Stepwise mutation of a nanobody against an archaeal M23 family metallopeptidase

The target was an M23 family metallopeptidase from a Candidatus Woesearchaeota archaeon.

Target sequence: MSQTKNVYALPFNKKDLIKAISHPKAHFAHLSNAIDFILPLGTKVLASKAGKVIDIKVDSNKGGFEPKYNDMKFVNYLTIKHSNKEYSQYVHLKHNGSLVKIGDKVKQGQPIALSGNTGFTTAPHLHFHIFKFVKTGIGWETLKIKFKEKVFVDKTDNPVPKKFNKTLKELERVRKSLK

Starting nanobody, numbered sequentially along the chain: EVQLLESGGGLVQAGDSLRLSCAASGRTFINTVMGWFRQAPGKEREFVAAILWSEEITYYADSVKGRFTISRDNAKNTVYLQMNSLKPEDTAIYYCAAQSLNFLGDLYSGNYYDYWGQGTQVTVSS

Computed backbone of the complex, before any changes:
Amino acid sequence: MSQTKNVYALPFNKKDLIKAISHPKAHFAHLSNAIDFILPLGTKVLASKAGKVIDIKVDSNKGGFEPKYNDMKFVNYLTIKHSNKEYSQYVHLKHNGSLVKIGDKVKQGQPIALSGNTGFTTAPHLHFHIFKFVKTGIGWETLKIKFKEKVFVDKTDNPVPKKFNKTLKELERVRKSLK
Amino acid sequence: EVQLLESGGGLVQAGDSLRLSCAASGRTFINTVMGWFRQAPGKEREFVAAILWSEEITYYADSVKGRFTISRDNAKNTVYLQMNSLKPEDTAIYYCAAQSLNFLGDLYSGNYYDYWGQGTQVTVSS
């Protein structure tokens, strides 16, 4: 399993972290190394490593755990290119929540955005991953992250609350139809 | 707003070469995935090739490997498809498409490309 060559800092002040999770049903295949950091809404998101901001989308003010919110038009995010052809992505950002512009060079620990709940979410959190482009699979994959800090990531397959069962059935149907 | 404009299509003989261009305007595509898809009459749109704007990585459908080459000119925001050794089965409308890096979609599936050009016709006679 491929690991990052770079060492990354947590993308937030550690005191703000409520819980780090990576559910197998949400994070599998090319996304298997993604992490959901449960944070208070509007937490400052920090650049995990120095790099260049290559994409920002913060125009959405919509989100929830309904199949329609799995459309990318509803999700906010920011992407940074780092050394060793590694990229960090910061997802579910707040509406108008970028603190930087495309093309900006940022330093590790620099505030870059505010966390939110946009797109396909059950609760406010920061979806975070490091990825690289590959020629196999769908053309890219997430990497196991080397963090500067020690972080416990709960990978247990905890059940989603029953109120979301309809949404989970719809998501599985959609996932199957894409193959 | 992003606009993609293809050019360079035409009528050629089997064995000939053509070069397609895709000019991007609006937002900068420096950090996106650009691709080519094609659709023959009565068939589904299919993947041809893709190139990362920021990396030296290219992707090809098996049917075009060794004959087609995708390339880019970042200064002109333009992507090219060099098509050599053309065959009648390459006859199709060729579409330029772009996929944002931030929503990690399948680079080989047209369902994950957000922006599309109008298409340019390529006809290869036997």

All structures and changes in binding were predicted by computation, and none was confirmed experimentally.

Step 1. Introducing F103P into CDR3 greatly increased predicted affinity. The starting nanobody had no reliable placement, whereas the variant docked with P103 against target M72, on a helix, and Y77 and V91, on strands. Proline may have stiffened the loop while fitting this largely nonpolar patch. The variant became the incumbent.

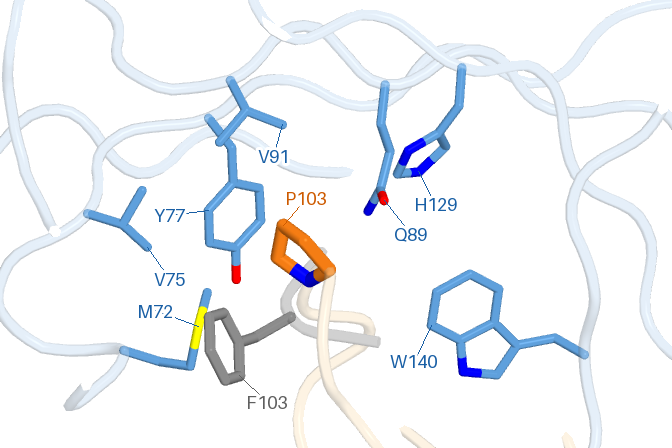
F103P with target M72, Y77, V91 and neighbors, showing the old side chain in gray, the new in orange and target residues in blue. The close-ups each come from a single predicted structure, whose polar contacts are dashed; a bond that most other predictions lack is treated as absent in the text.

Step 2. Carrying S100N/D106N, both in CDR3, the modeled complex appeared about as stable as the incumbent. N100 rested on target D55, which serine had only grazed, and N106 kept the aspartate's contact with target I138. Binder L107, however, lost target F133, perhaps offsetting any gain. Neither mutation was kept.

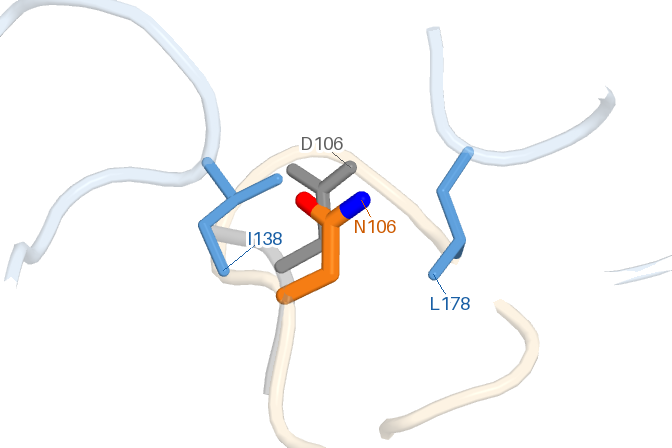
D106N with target I138 and L178.

Step 3. Modeling suggested that L104I/L107F in CDR3 loosened binding greatly. In the incumbent, L104 lay against target M72, while L107 contacted target F133, I138 and G139 and formed a main-chain hydrogen bond with I138. The variant could not be placed reliably and was discarded. Both replacements were hydrophobic, so shape was the likelier problem.

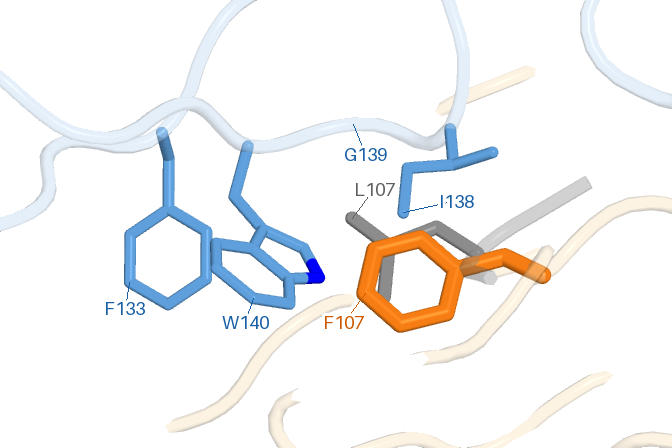
L107F with target F133, I138, G139 and W140.

Step 4. Versus the incumbent, L52T/S100R was predicted to be the stronger binder. In CDR3, R100 turned a marginal contact into a salt bridge with target D55 and a hydrogen bond to the target I56 backbone. In CDR2, T52 stayed on target F133, and binder I57 gained target F133 and K135. Arginine offered reach and charge that serine and asparagine lacked, although its share of the gain was not isolated. Both mutations were carried forward.

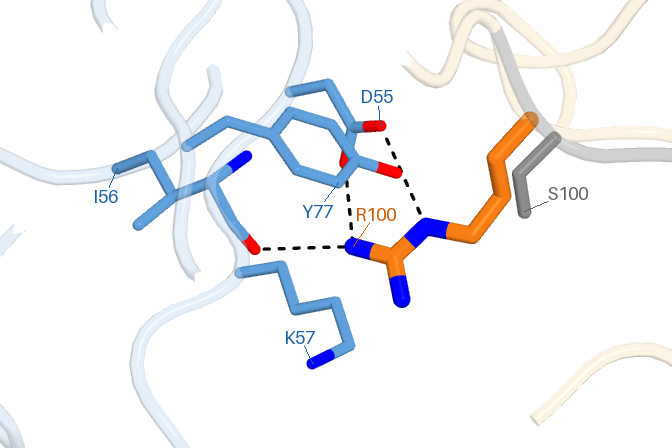
S100R with target D55, I56, K57 and Y77.

Step 5. With R100Q/G105L/Y108S in CDR3, predicted affinity fell sharply. No dependable pose remained, and the incumbent stood. Glutamine removed the charge paired with target D55. Leucine added bulk where the G105 backbone had bonded to target W140. Serine removed a ring that had lain on target G137 and I138 and hydrogen-bonded to the K135 backbone. Any of these could have contributed.

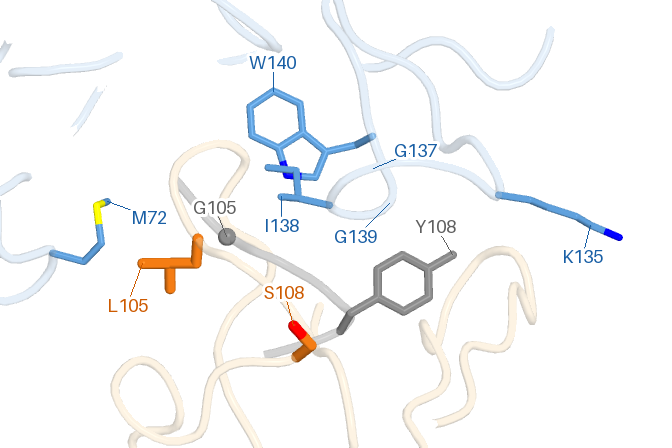
Y108S and G105L with target M72, K135 and G137 through W140.

Step 6. Introducing L101M/L107D/Y108L into CDR3 greatly decreased predicted affinity. The nanobody shifted position. M101 touched target F131 and W140 but lacked the leucine's contact with F133 and backbone bond to Q89. D107 and L108 left the target loop around I138 and merely brushed V174 and L178, respectively, while binder T52 and I57 lost target F133. Aspartate plausibly suited the nonpolar site at 107 poorly. The set was rejected.

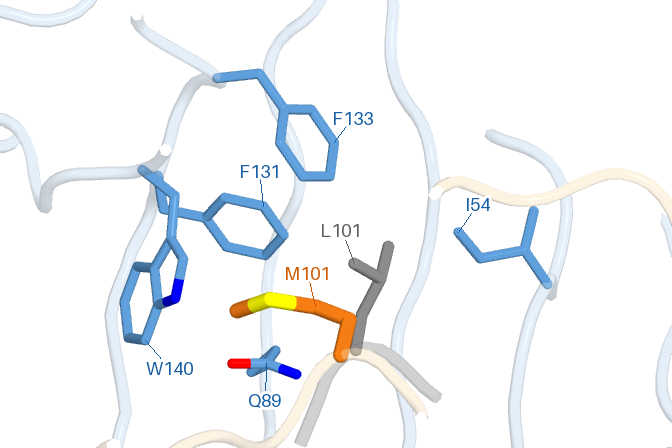
L101M with target I54, Q89, F131, F133 and W140.

Step 7. Carrying S54K/N111G/Y112S, the modeled complex appeared more stable than the incumbent. In CDR2, K54 lay against target K81, which serine had scarcely reached, and binder V33 gained target F133. The two CDR3 mutations gave up faint contacts with target L178. These contacts did not readily explain the gain, particularly with two lysines adjacent. All three mutations were retained.

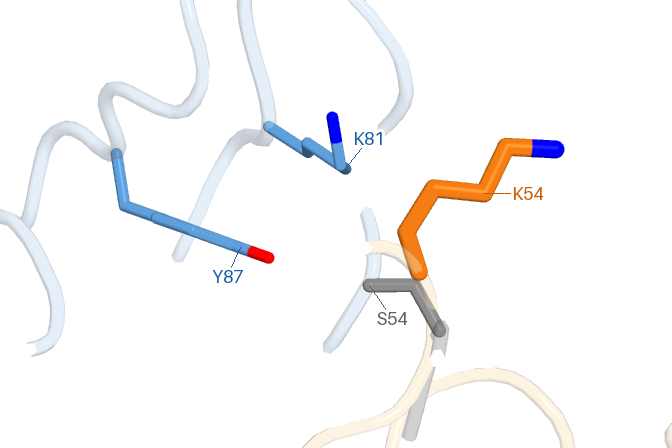
S54K with target K81 and Y87.

Step 8. Modeling suggested that T52P/R100I/L101V loosened binding greatly. The variant had no trustworthy placement and was dropped. In CDR2, T52 had touched target F133. In CDR3, isoleucine could not reproduce the R100 salt bridge with target D55. Valine shortened L101, which had contacted target Y87, F131 and F133 while its backbone bonded to T79 and Q89. The individual costs could not be separated.

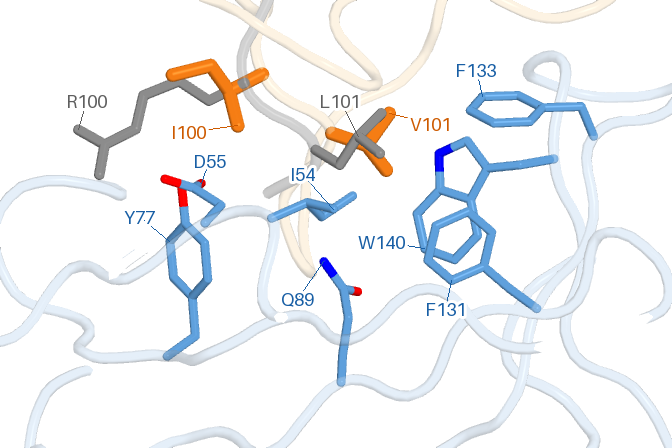
L101V and R100I with target I54, D55, Y77, Q89, F131, F133 and W140.

Step 9. Versus the incumbent, the CDR2 variant Y59S was predicted to be a much weaker binder. Tyrosine had hydrogen-bonded to the backbone of target V134 and G139 and rested against G139, whereas serine made no lasting contact. The pose moved, and binder N31, V33 and R100 lost their packing against target I54, F133 and D55, respectively. This lone mutation implied that the long aromatic side chain helped hold the nanobody in place. Y59 was kept.

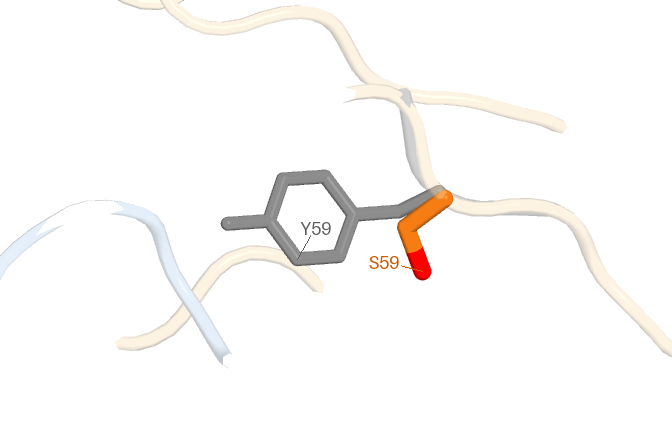
Y59S with the old binder laid onto the new pose and no target residue close enough to draw.

Step 10. With N31Y/T58Y/P103I, one in each CDR, predicted affinity fell steeply. Y31 stayed on target I54 and added a hydrogen bond to K52, but Y58 lost the threonine's backbone bond to target K135. I103 left target M72, Y77 and V91 for L31, H129, F131 and W140, bonding through its backbone to H30 and W140. Binder G105 lost its own bond to target W140. The new contacts apparently did not compensate for those displaced, and the incumbent remained.

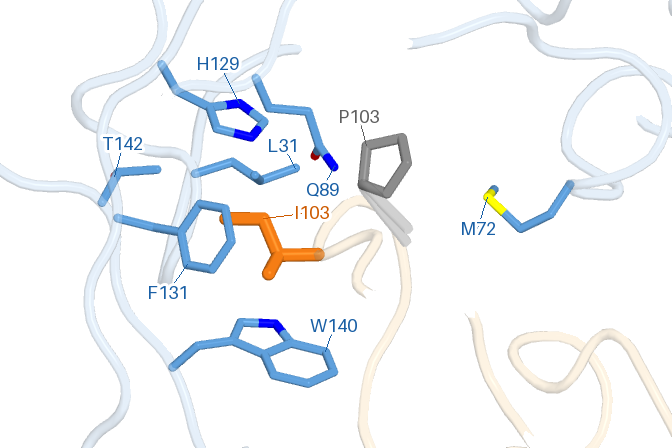
P103I with target L31, M72, Q89, H129, F131, W140 and T142.

Step 11. Introducing L104Q/G105S/Y108F into CDR3 increased predicted affinity. Q104 kept the contact with target M72 and added hydrogen bonds to N70, which a leucine side chain could not make. S105 preserved the backbone bond to target W140, and F108 covered target G137 through G139, where tyrosine had by then touched only I138. Binder P103 gained a backbone bond to target H30, although binder K54 now sat near the like charge of target K52. The gain may have come from fuller CDR3 engagement, and the set was adopted.

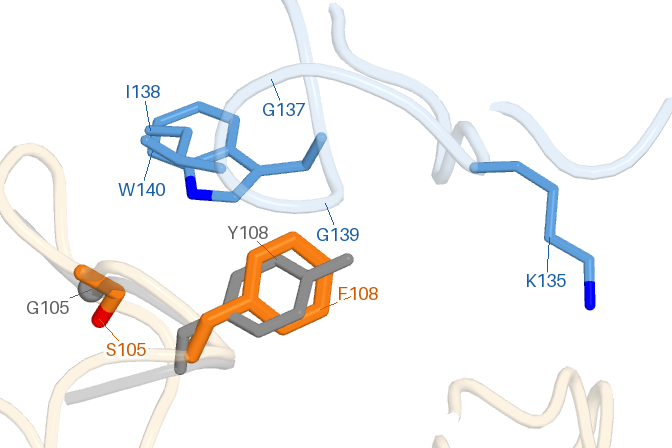
Y108F and G105S with target K135 and G137 through W140.

Step 12. Carrying G111S in CDR3, the modeled complex appeared about as stable as the incumbent. Neither residue contacted the target persistently, consistent with a position outside the interface. G111 was retained.

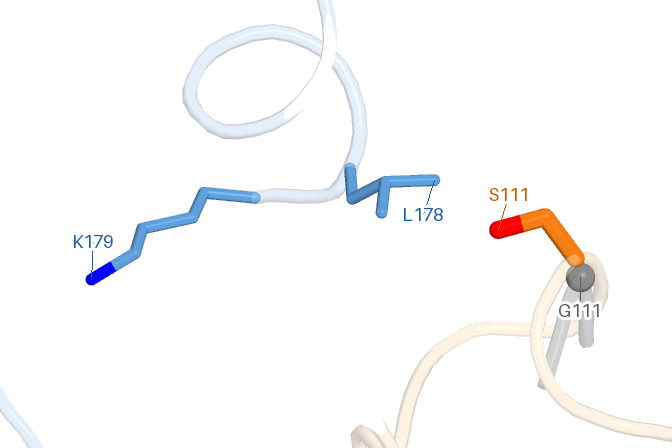
G111S with target L178 and K179.

Step 13. Modeling suggested that I30A/T52P/G110P tightened binding. P52 kept the threonine's contact with target F133, and binder I57 regained target K135, lost in step 11. Positions 30 in CDR1 and 110 in CDR3 had no stable target contact before or after. The prolines may have steadied their loops, but the contacts explained little. The set was carried forward, and its tolerance of P52 pointed to R100I or L101V as the likelier liability in step 8.

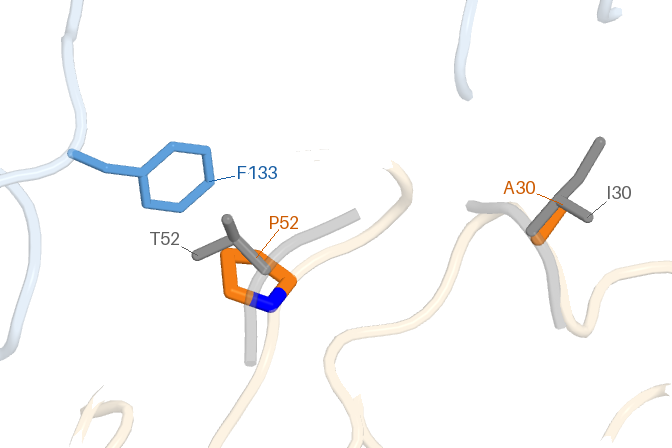
T52P and I30A with target F133.

Step 14. Versus the incumbent, the CDR3 variant L101P/P103L/S105V was predicted to bind far more weakly. P101 lost the leucine's contacts with target F131, F133 and W140 and its backbone bond to Q89, as might be expected of a residue lacking an amide hydrogen. L103 kept target M72 and V91 but lost L31, Q89, H129 and the bond to H30. V105 still bonded to target W140, while binder L107 lost its packing on target F133 and I138. The set was discarded.

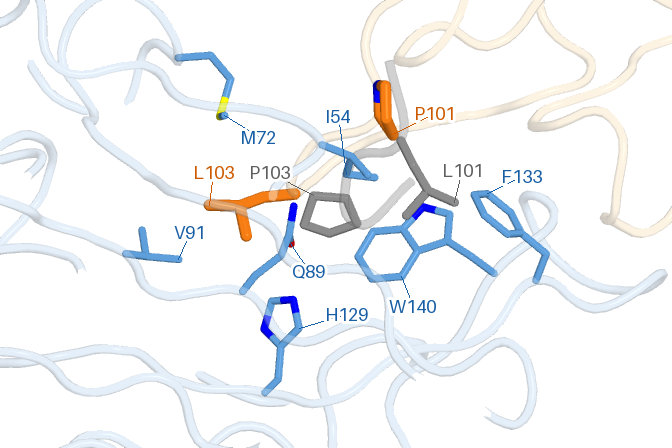
P103L and L101P with target I54, M72, Q89, V91, H129, F133 and W140.

Step 15. With Y59Q/N102Y/L107Q, predicted affinity fell greatly. In CDR2, Q59 hydrogen-bonded to the backbone of target V134 and K135 but no longer reached G139. In CDR3, Y102 touched target M72 and Y77, as asparagine had. Q107 kept its main-chain bond to target I138 but lost F133. Binder W53 also lost target F133, and binder F108 lost target G137 and G139. Hydrogen bonding apparently could not replace nonpolar packing here, and the incumbent stood.

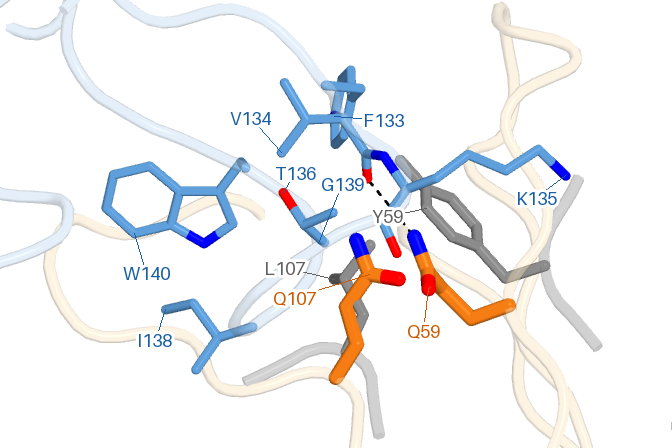
Y59Q and L107Q with target F133, V134, K135, T136, I138, G139 and W140.

The best design emerged from step 13 and combined the mutations of steps 1, 4, 7, 11 and 13. It had a confidently modeled interface and was predicted to bind far better than the starting nanobody.

Final sequence: EVQLLESGGGLVQAGDSLRLSCAASGRTFANTVMGWFRQAPGKEREFVAAIPWKEEITYYADSVKGRFTISRDNAKNTVYLQMNSLKPEDTAIYYCAAQRLNPQSDLFSPGSYDYWGQGTQVTVSS

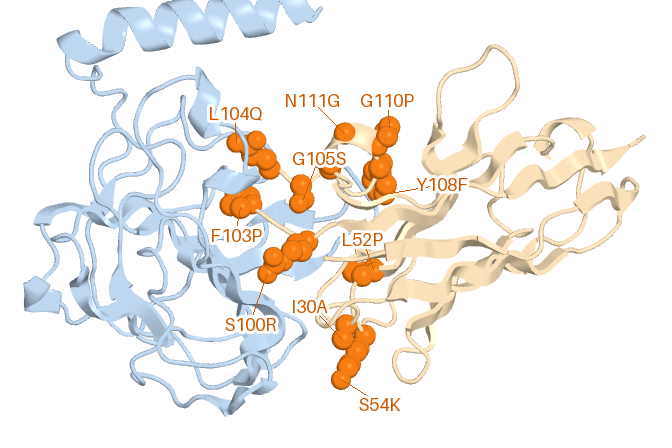
The whole final complex, with the target in pale blue, the binder in pale orange and side chains differing from the start as orange spheres.

The predictions favored a binder that covered target F133 and gripped the adjoining V134 to G139 loop. Binder P52, W53, I57, L101 and L107 surrounded F133 with nonpolar surface, while Y59 and F108 laid aromatic rings on the loop. Binder P103 sat among target L31, M72, V91 and H129. Polar contacts completed the interface: binder R100 paired with target D55, and binder E55 and E56 with target K81 and K85. Single mutations directly supported proline over phenylalanine at 103 and tyrosine over serine at 59, whereas the other preferences were inferred from combinations or modeled contacts.

Favored designs also had leucine at binder positions 101 and 107, glycine or serine at 105, and leucine or glutamine at 104, while 111 accepted glycine and serine alike. The predictions disfavored combinations that removed the charge of R100, replaced L101, P103 or L107, put a bulky residue at 105, or took the aromatic ring from 59 or 108.